Q: What surface of the target, a DUF1937 domain-containing protein from Desulfovibrionaceae, does this minibinder cover?

A: A mostly helical face, along with nearby strands and loops, where aromatic and aliphatic side chains lie among a few charged ones. All structures and binding effects here come from computation, not measurement.

Q: Here is the target: MSNGIVLVYLAAPYTHESERVRQARFLAVTEQAARGWEQGYGVYSPLTLTHEAAVRFGLPKDWAFWAAMCRATLERHHELWVLCLPGWRESVGVQAEIAIARALGLPVRYIEPESAMRCATCPYAIECYDPIARPCGWIGCPYSEGGQAK

And here is the starting binder, our working design until something improves on it: DDLLDKYEKEFKKEGLTDVEKAELFVQYLKVKVERLKKIMKKAGFENADEFVEALKEGFDAWLEIVKNQ

Backbone model:
Amino acid sequence: MSNGIVLVYLAAPYTHESERVRQARFLAVTEQAARGWEQGYGVYSPLTLTHEAAVRFGLPKDWAFWAAMCRATLERHHELWVLCLPGWRESVGVQAEIAIARALGLPVRYIEPESAMRCATCPYAIECYDPIARPCGWIGCPYSEGGQAK
Amino acid sequence: DDLLDKYEKEFKKEGLTDVEKAELFVQYLKVKVERLKKIMKKAGFENADEFVEALKEGFDAWLEIVKNQ
């Protein structure tokens, strides 16, 4: 490594029927990227930097179009970080990014979100309670193990 | 800024090829990351230049893929 900074590609789930969940996921990714910078990493988040522009330009939403962009940008990074917000295993984009990173031989790091961030981005948040005002009160929170209410 | 609005307007013109659209999109992204770099420098991040250049290189590599189909 020529300059000592570790360049990180940060993947996280985004797409969901609920605008509130999408907004919470966006904020969680933004916060995680900021934390990475505080730790001395150069963190790129396609969700916060590229996705909004793509929507504004009306670009195709299909993976075939985005796979090339993902591959080209991942090749310029040293690691893939996955922010494991609820739903990340089912995210087509996240799983594709993991597969590309592994094909490139990049290390993949899985980051467990803090309880408040996990609750705010929970796909069951509509049924739980207001995760912005308070974290989910479930004992043994389902996103260490899966989603359910007490 | 007006520069981002300019690229959006050019992108919406009729008759653009896929390459022309990709070029405008990359130009737009480069303006965004330059603005991010200024914010990062004001916040004291030492490696803002290296980070932004890596992103621009990735965008350009993607653009080359589109051009060479």

Is Y28F, in the binder's second helix, likely to strengthen binding?

A: No, it is probably neutral. Y28 lies against target A53 and F57 and hydrogen bonds to R56. Phenylalanine keeps the ring contacts but lacks the hydroxyl, so that bond seems dispensable. The working design keeps Y28.

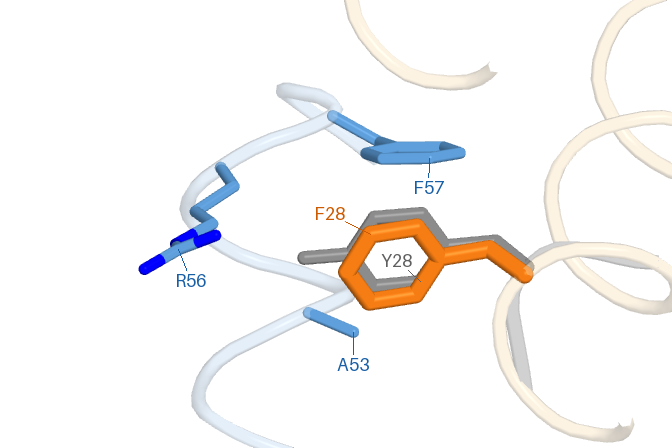
Y28F beside target A53, R56 and F57, with the old side chain gray, the new one orange and target residues blue. These views use one predicted model apiece and draw its polar contacts as dashes; the discussion ignores those that don't recur across predictions.

Q: Should I expect F11W with F59P to leave binding intact, or change it?

A: Expect a change for the worse. F11, in the first helix, meets target F57 and L59, while F59, in the third, meets target T73. The mutant cannot be placed reliably on the target. Tryptophan could crowd its site and proline could disrupt its helix, but their effects are inseparable here. Neither is kept.

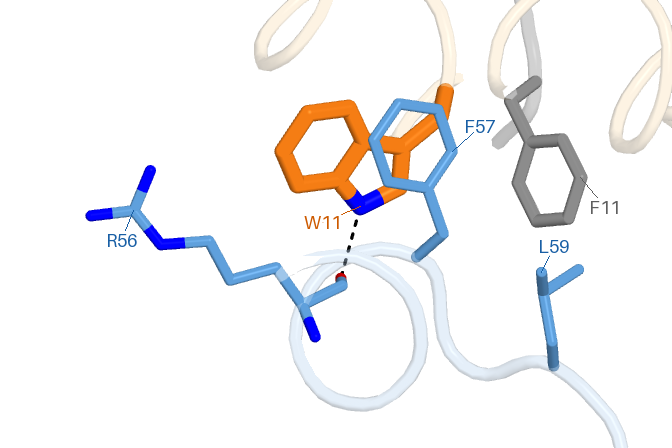
F11W with target R56, F57 and L59.

Q: If we swap in E57L, in the third helix, does the binder hold on any differently?

A: Yes, it is predicted to lose hold. The glutamate only grazes target R76, whereas leucine rests against it. That closer contact may not repay the loss of a negative charge near an arginine, so the glutamate stays.

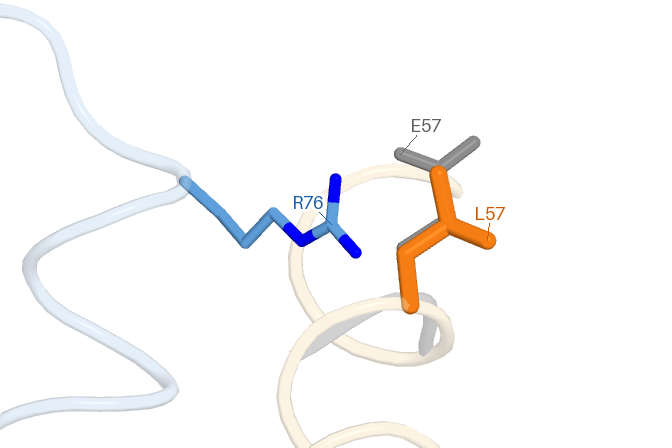
E57L next to target R76.

Q: Is L55F, in the same helix, likely to strengthen binding?

A: No, it probably weakens it greatly. L55 sits against target Y44, and with phenylalanine there is no dependable bound arrangement. The space may suit a branched aliphatic side chain but not a larger, rigid ring. Leucine stays.

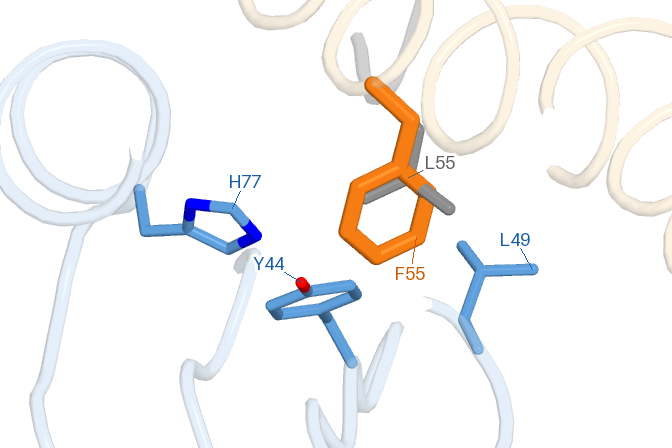
L55F with target Y44, L49 and H77.

Q: Should I expect L36P, in the second helix, to preserve binding or change it?

A: Expect it to worsen. L36 just brushes target L49, and proline makes no lasting contact, though binder L4 gains target A53, R56 and F57. With so little direct contact lost, the likelier cause is proline distorting the helix. It is dropped.

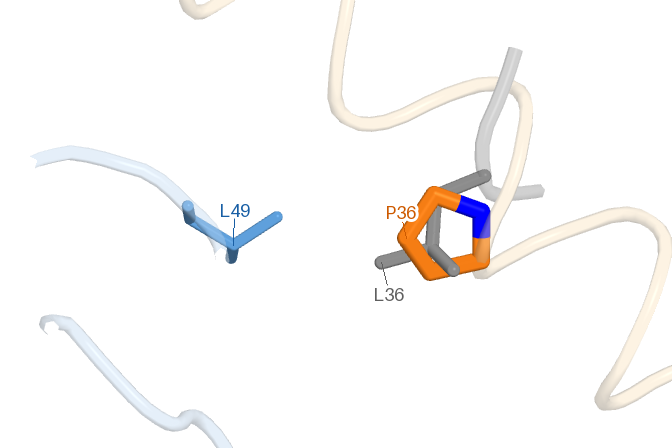
L36P near target L49.

Q: With F25E, also in the second helix, does the binder hold on any differently?

A: Yes, its predicted hold is far weaker. F25 nestles among target T50, A53, A54, F57, L59 and W66, and the glutamate mutant has no reliable placement. Burying a charge in this largely nonpolar pocket is presumably costly, as is losing the ring. F25 stays.

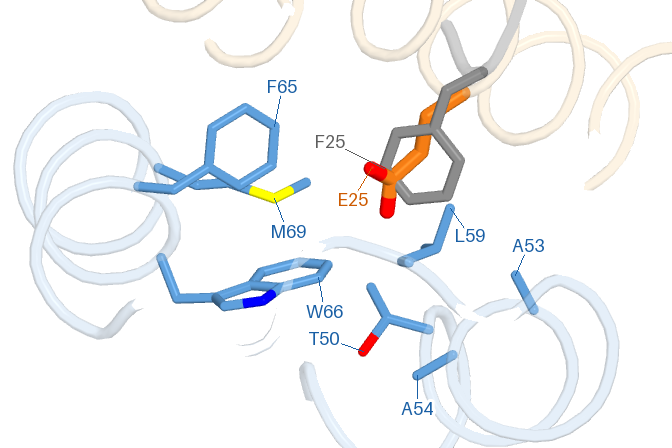
F25E amid target T50, A53, A54, L59 and W66.

Q: Is G58M, in the third helix, likely to strengthen binding?

A: Yes, likely by a large margin. Glycine hardly reaches target A72, T73 and R76, while methionine settles against Y44, T73 and R76. Nearby contacts shift too: binder W62 trades target A68 for T50, and binder F45 gains target Y41 and G42. The flexible side chain seems to fill an empty space, and it may also steady the helix. This mutant becomes the working design.

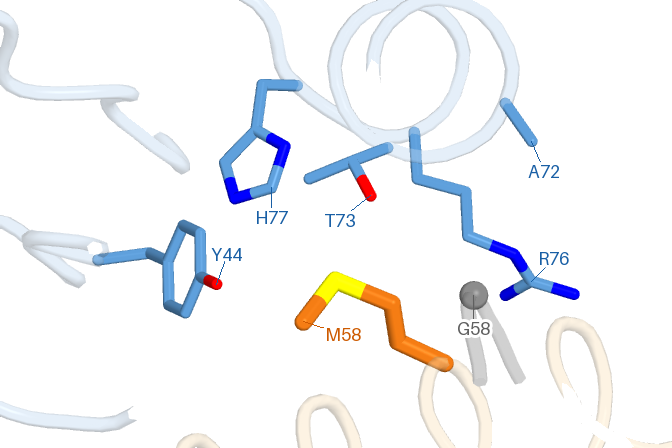
G58M with target Y44, T73 and R76.

Q: Should I expect E8R, in the first helix, to leave binding intact, or change it?

A: Expect it to stay intact. E8 forms a salt bridge with target R56 and touches F57. Arginine still touches both, but puts like charges close together. Tolerance of that reversal suggests the salt bridge contributes little. E8 stays.

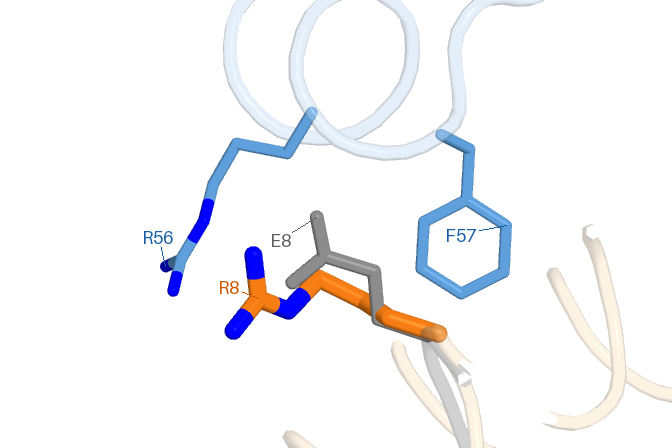
E8R beside target R56 and F57.

Q: If we swap in M58Y, does the binder hold on any differently?

A: Yes, it is predicted to lose much of its hold. Tyrosine keeps target T73 and R76 and hydrogen bonds to T73, but gives up Y44. Binder W62 also loses its own bond to T73 and its contact with T50. The site apparently rewards filling, but a stiff ring cannot fit as methionine does. M58 stays.

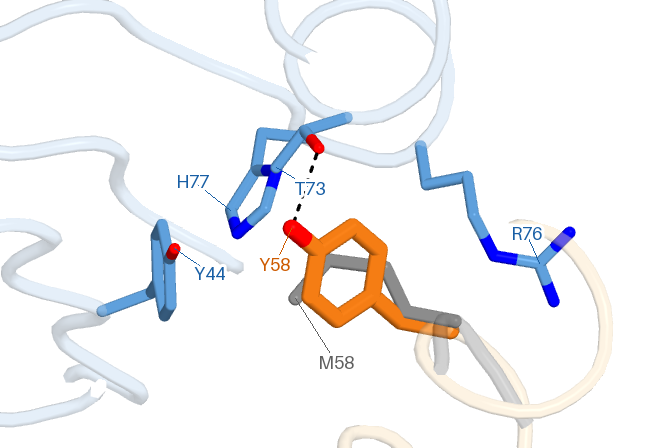
M58Y with target Y44, T73 and R76.

Q: Is F45I together with F51M likely to strengthen binding?

A: No, the pair probably weakens it greatly. F45, in the loop before the third helix, covers target W37, G40, Y41 and G42, of which isoleucine keeps only W37. F51, in that helix, covers target L7, G42, V43 and Y44, of which methionine keeps only G42. Losing this broad coverage plausibly explains the result, though neither mutation can be singled out. Both are dropped.

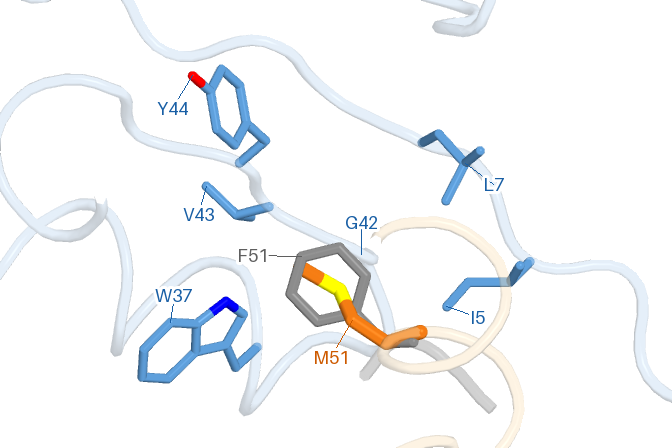
F51M with target L7, G42, V43 and Y44.

Q: Should I expect F45R by itself to leave binding intact, or change it?

A: Expect a change for the worse. Arginine stays against target W37 and hydrogen bonds to its backbone, but lets go of G40, Y41 and G42. A charged side chain seems a poor substitute for nonpolar cover here, so F45 remains.

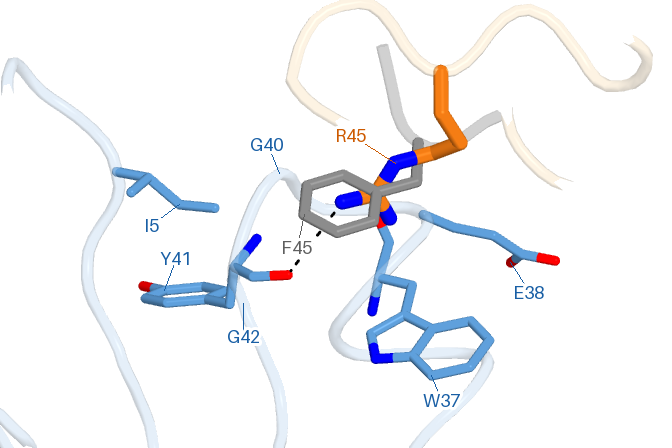
F45R with target W37, G40, Y41 and G42.

Q: If we combine L24A, in the second helix, with F51M, does the hold differ?

A: Yes, it is predicted to be far weaker. Leucine and alanine alike only skim target F57, and methionine now keeps F51's contacts with target L7, G42, V43 and Y44. The contacts therefore don't explain the loss. F51M is common to both poorly faring pairs, which makes it suspect, but L24A could also destabilize the binder. Neither is kept.

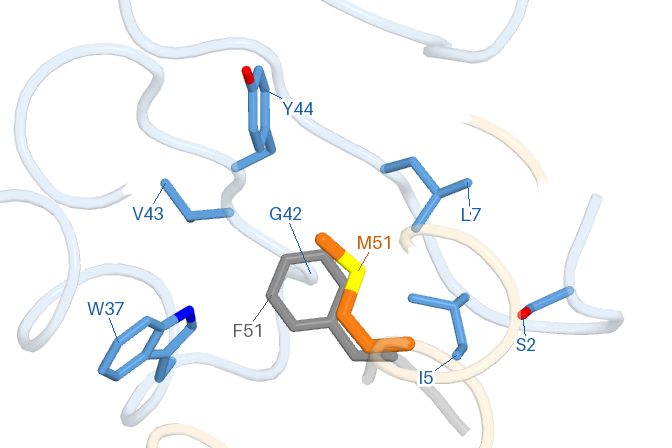
F51M against target L7, G42, V43 and Y44.

Q: Is F45M likely to strengthen binding?

A: No, it is probably neutral. Methionine retains target W37 and G40 while losing Y41 and G42. Set beside the arginine result, this suggests that a long nonpolar side chain matters more here than an aromatic ring. The working design is unchanged.

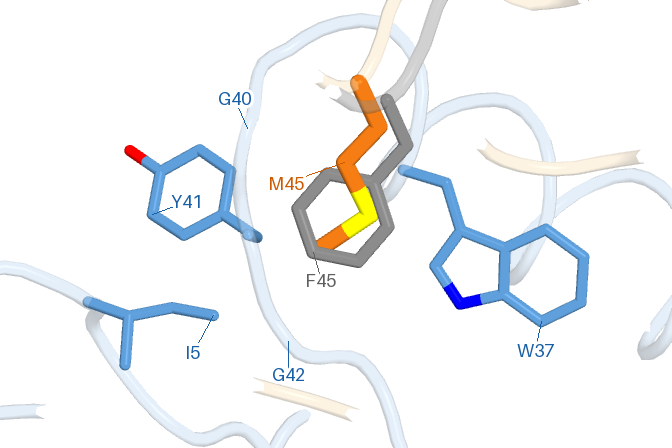
F45M with target W37, G40, Y41 and G42.

Q: Should I expect M40A, in the second helix, to preserve binding or change it?

A: Expect it to be preserved. Alanine touches target W37 just as methionine does, so the extra length appears to add little. With no gain, M40 stays.

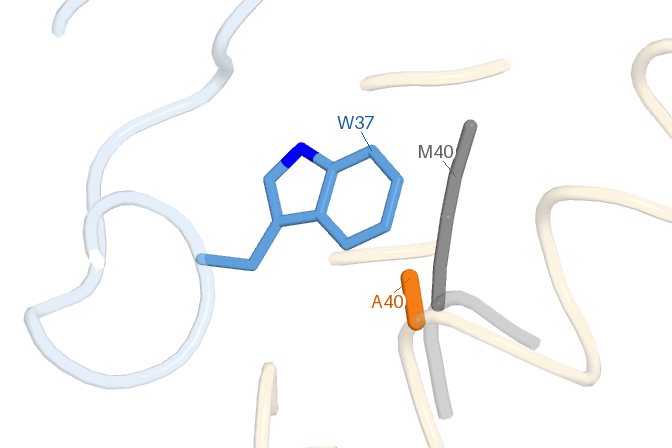
M40A next to target W37.

Q: If we swap in D5W and A43V, does the binder hold on any differently?

A: Yes, it is predicted to hold on better. Position 5, in the first helix, makes no persistent target contact with either residue. At the end of the second helix, A43 only grazes target E38, whereas valine meets both W37 and E38. That added nonpolar contact is a plausible cause, but an indirect effect of D5W cannot be excluded. Both enter the working design.

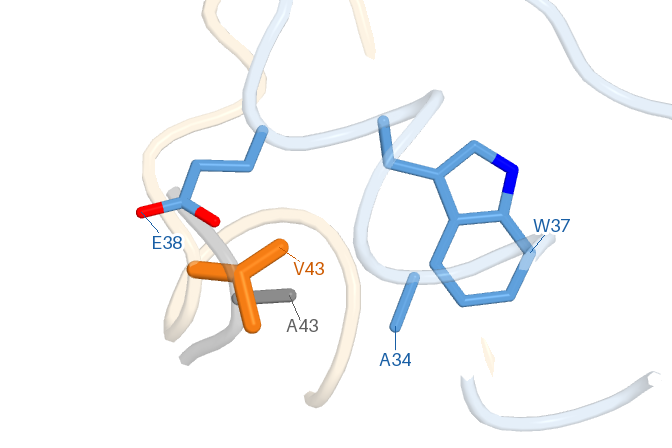
A43V with target A34, W37 and E38.

Q: On this background, is F45R likely to strengthen binding?

A: No, it probably weakens it greatly. Arginine again touches target W37 and bonds to its backbone while abandoning G40, Y41 and G42. Binder L36 also loses target L49, and binder F25 trades T50 for A53. The repeat supports a nonpolar preference, though the contacts don't clearly explain the larger penalty. F45 stays.

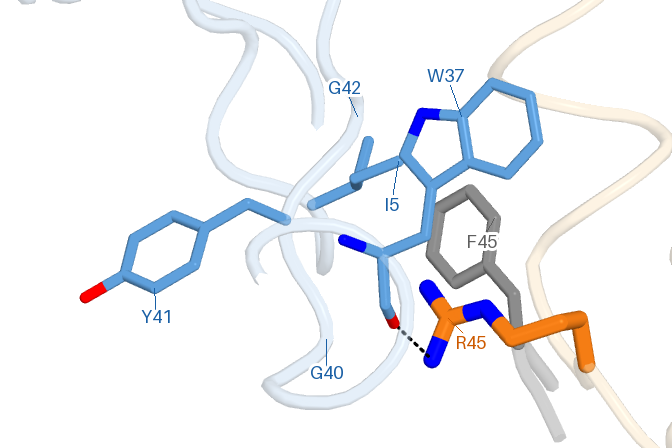
F45R near target W37, G40, Y41 and G42.

Q: Should I expect Y7L with W62Y to leave binding intact, or change it?

A: Expect it to worsen. Y7, in the first helix, leans on target F57, which leucine hardly reaches. W62, in the third, spans target Y44, F65, M69 and T73 and hydrogen bonds to T73, while tyrosine meets only A68 and M69. Either smaller side chain could be responsible, and both are dropped.

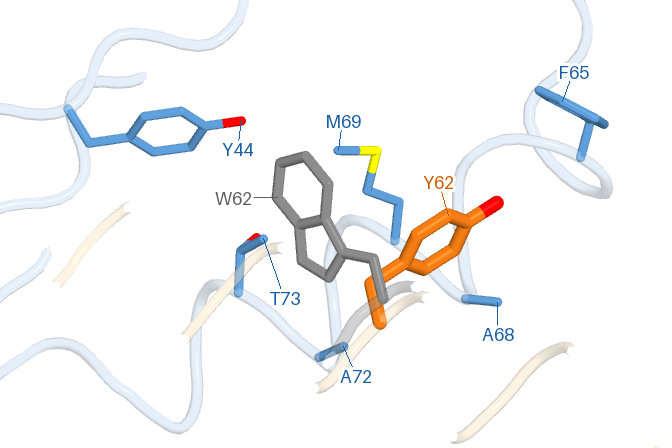
W62Y with target Y44, F65, A68, M69 and T73.

Q: If we swap in F11Y, does the binder hold on any differently?

A: Yes, it is predicted to hold on better. The ring keeps target F57 and exchanges L59 for R56. Binder L4 gains target R56 and binder L24 closes on target F57, while binder E8 loses its salt bridge. A ring with a polar tip may suit this edge beside an arginine, though no new hydrogen bond from it is seen. F11Y joins the working design.

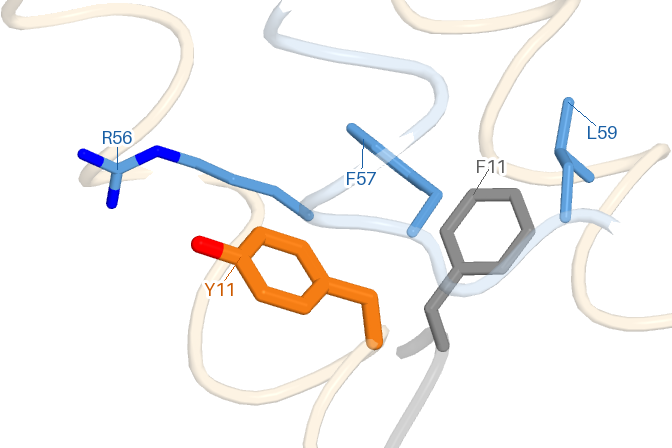
F11Y with target R56, F57 and L59.

Q: Which design comes out best overall?

A: The one carrying D5W, F11Y, A43V and G58M. It is predicted to bind far better than the start, with a confidently modelled interface.

Its sequence is: DDLLWKYEKEYKKEGLTDVEKAELFVQYLKVKVERLKKIMKKVGFENADEFVEALKEMFDAWLEIVKNQ

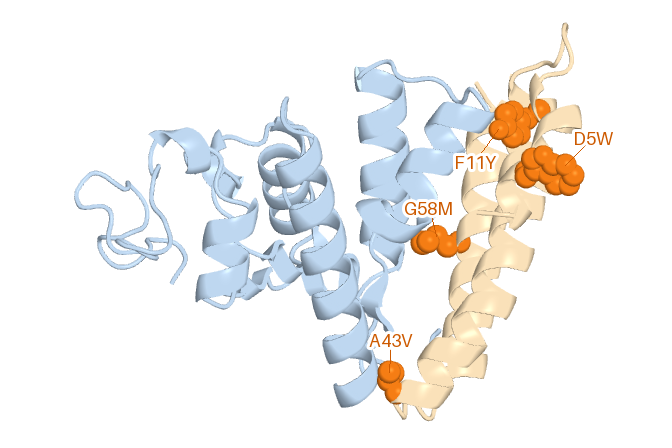
The final complex, with the target pale blue, the binder pale orange and side chains that differ from the start as orange spheres.

Q: What does this target want from a binder?

A: The predictions favor nonpolar side chains fitted closely to three patches. Around target A53, F57 and L59, they favor phenylalanine at binder position 25, flanked by tyrosine at 11 and a ring at 28. Around target W37 and G42, they favor phenylalanine or methionine at binder position 45 and, less certainly, valine at 43 and phenylalanine at 51. Around target Y44 and T73, they favor leucine at binder position 55, flexible methionine at 58 and probably tryptophan at 62.

Binder positions 8 and 40 appear forgiving, and the salt bridge and hydrogen bond to target R56 each seem optional. The predictions argue against glutamate at binder position 25, arginine at 45, rigid rings at 55 or 58, leucine in place of the glutamate at 57, and proline within the helices.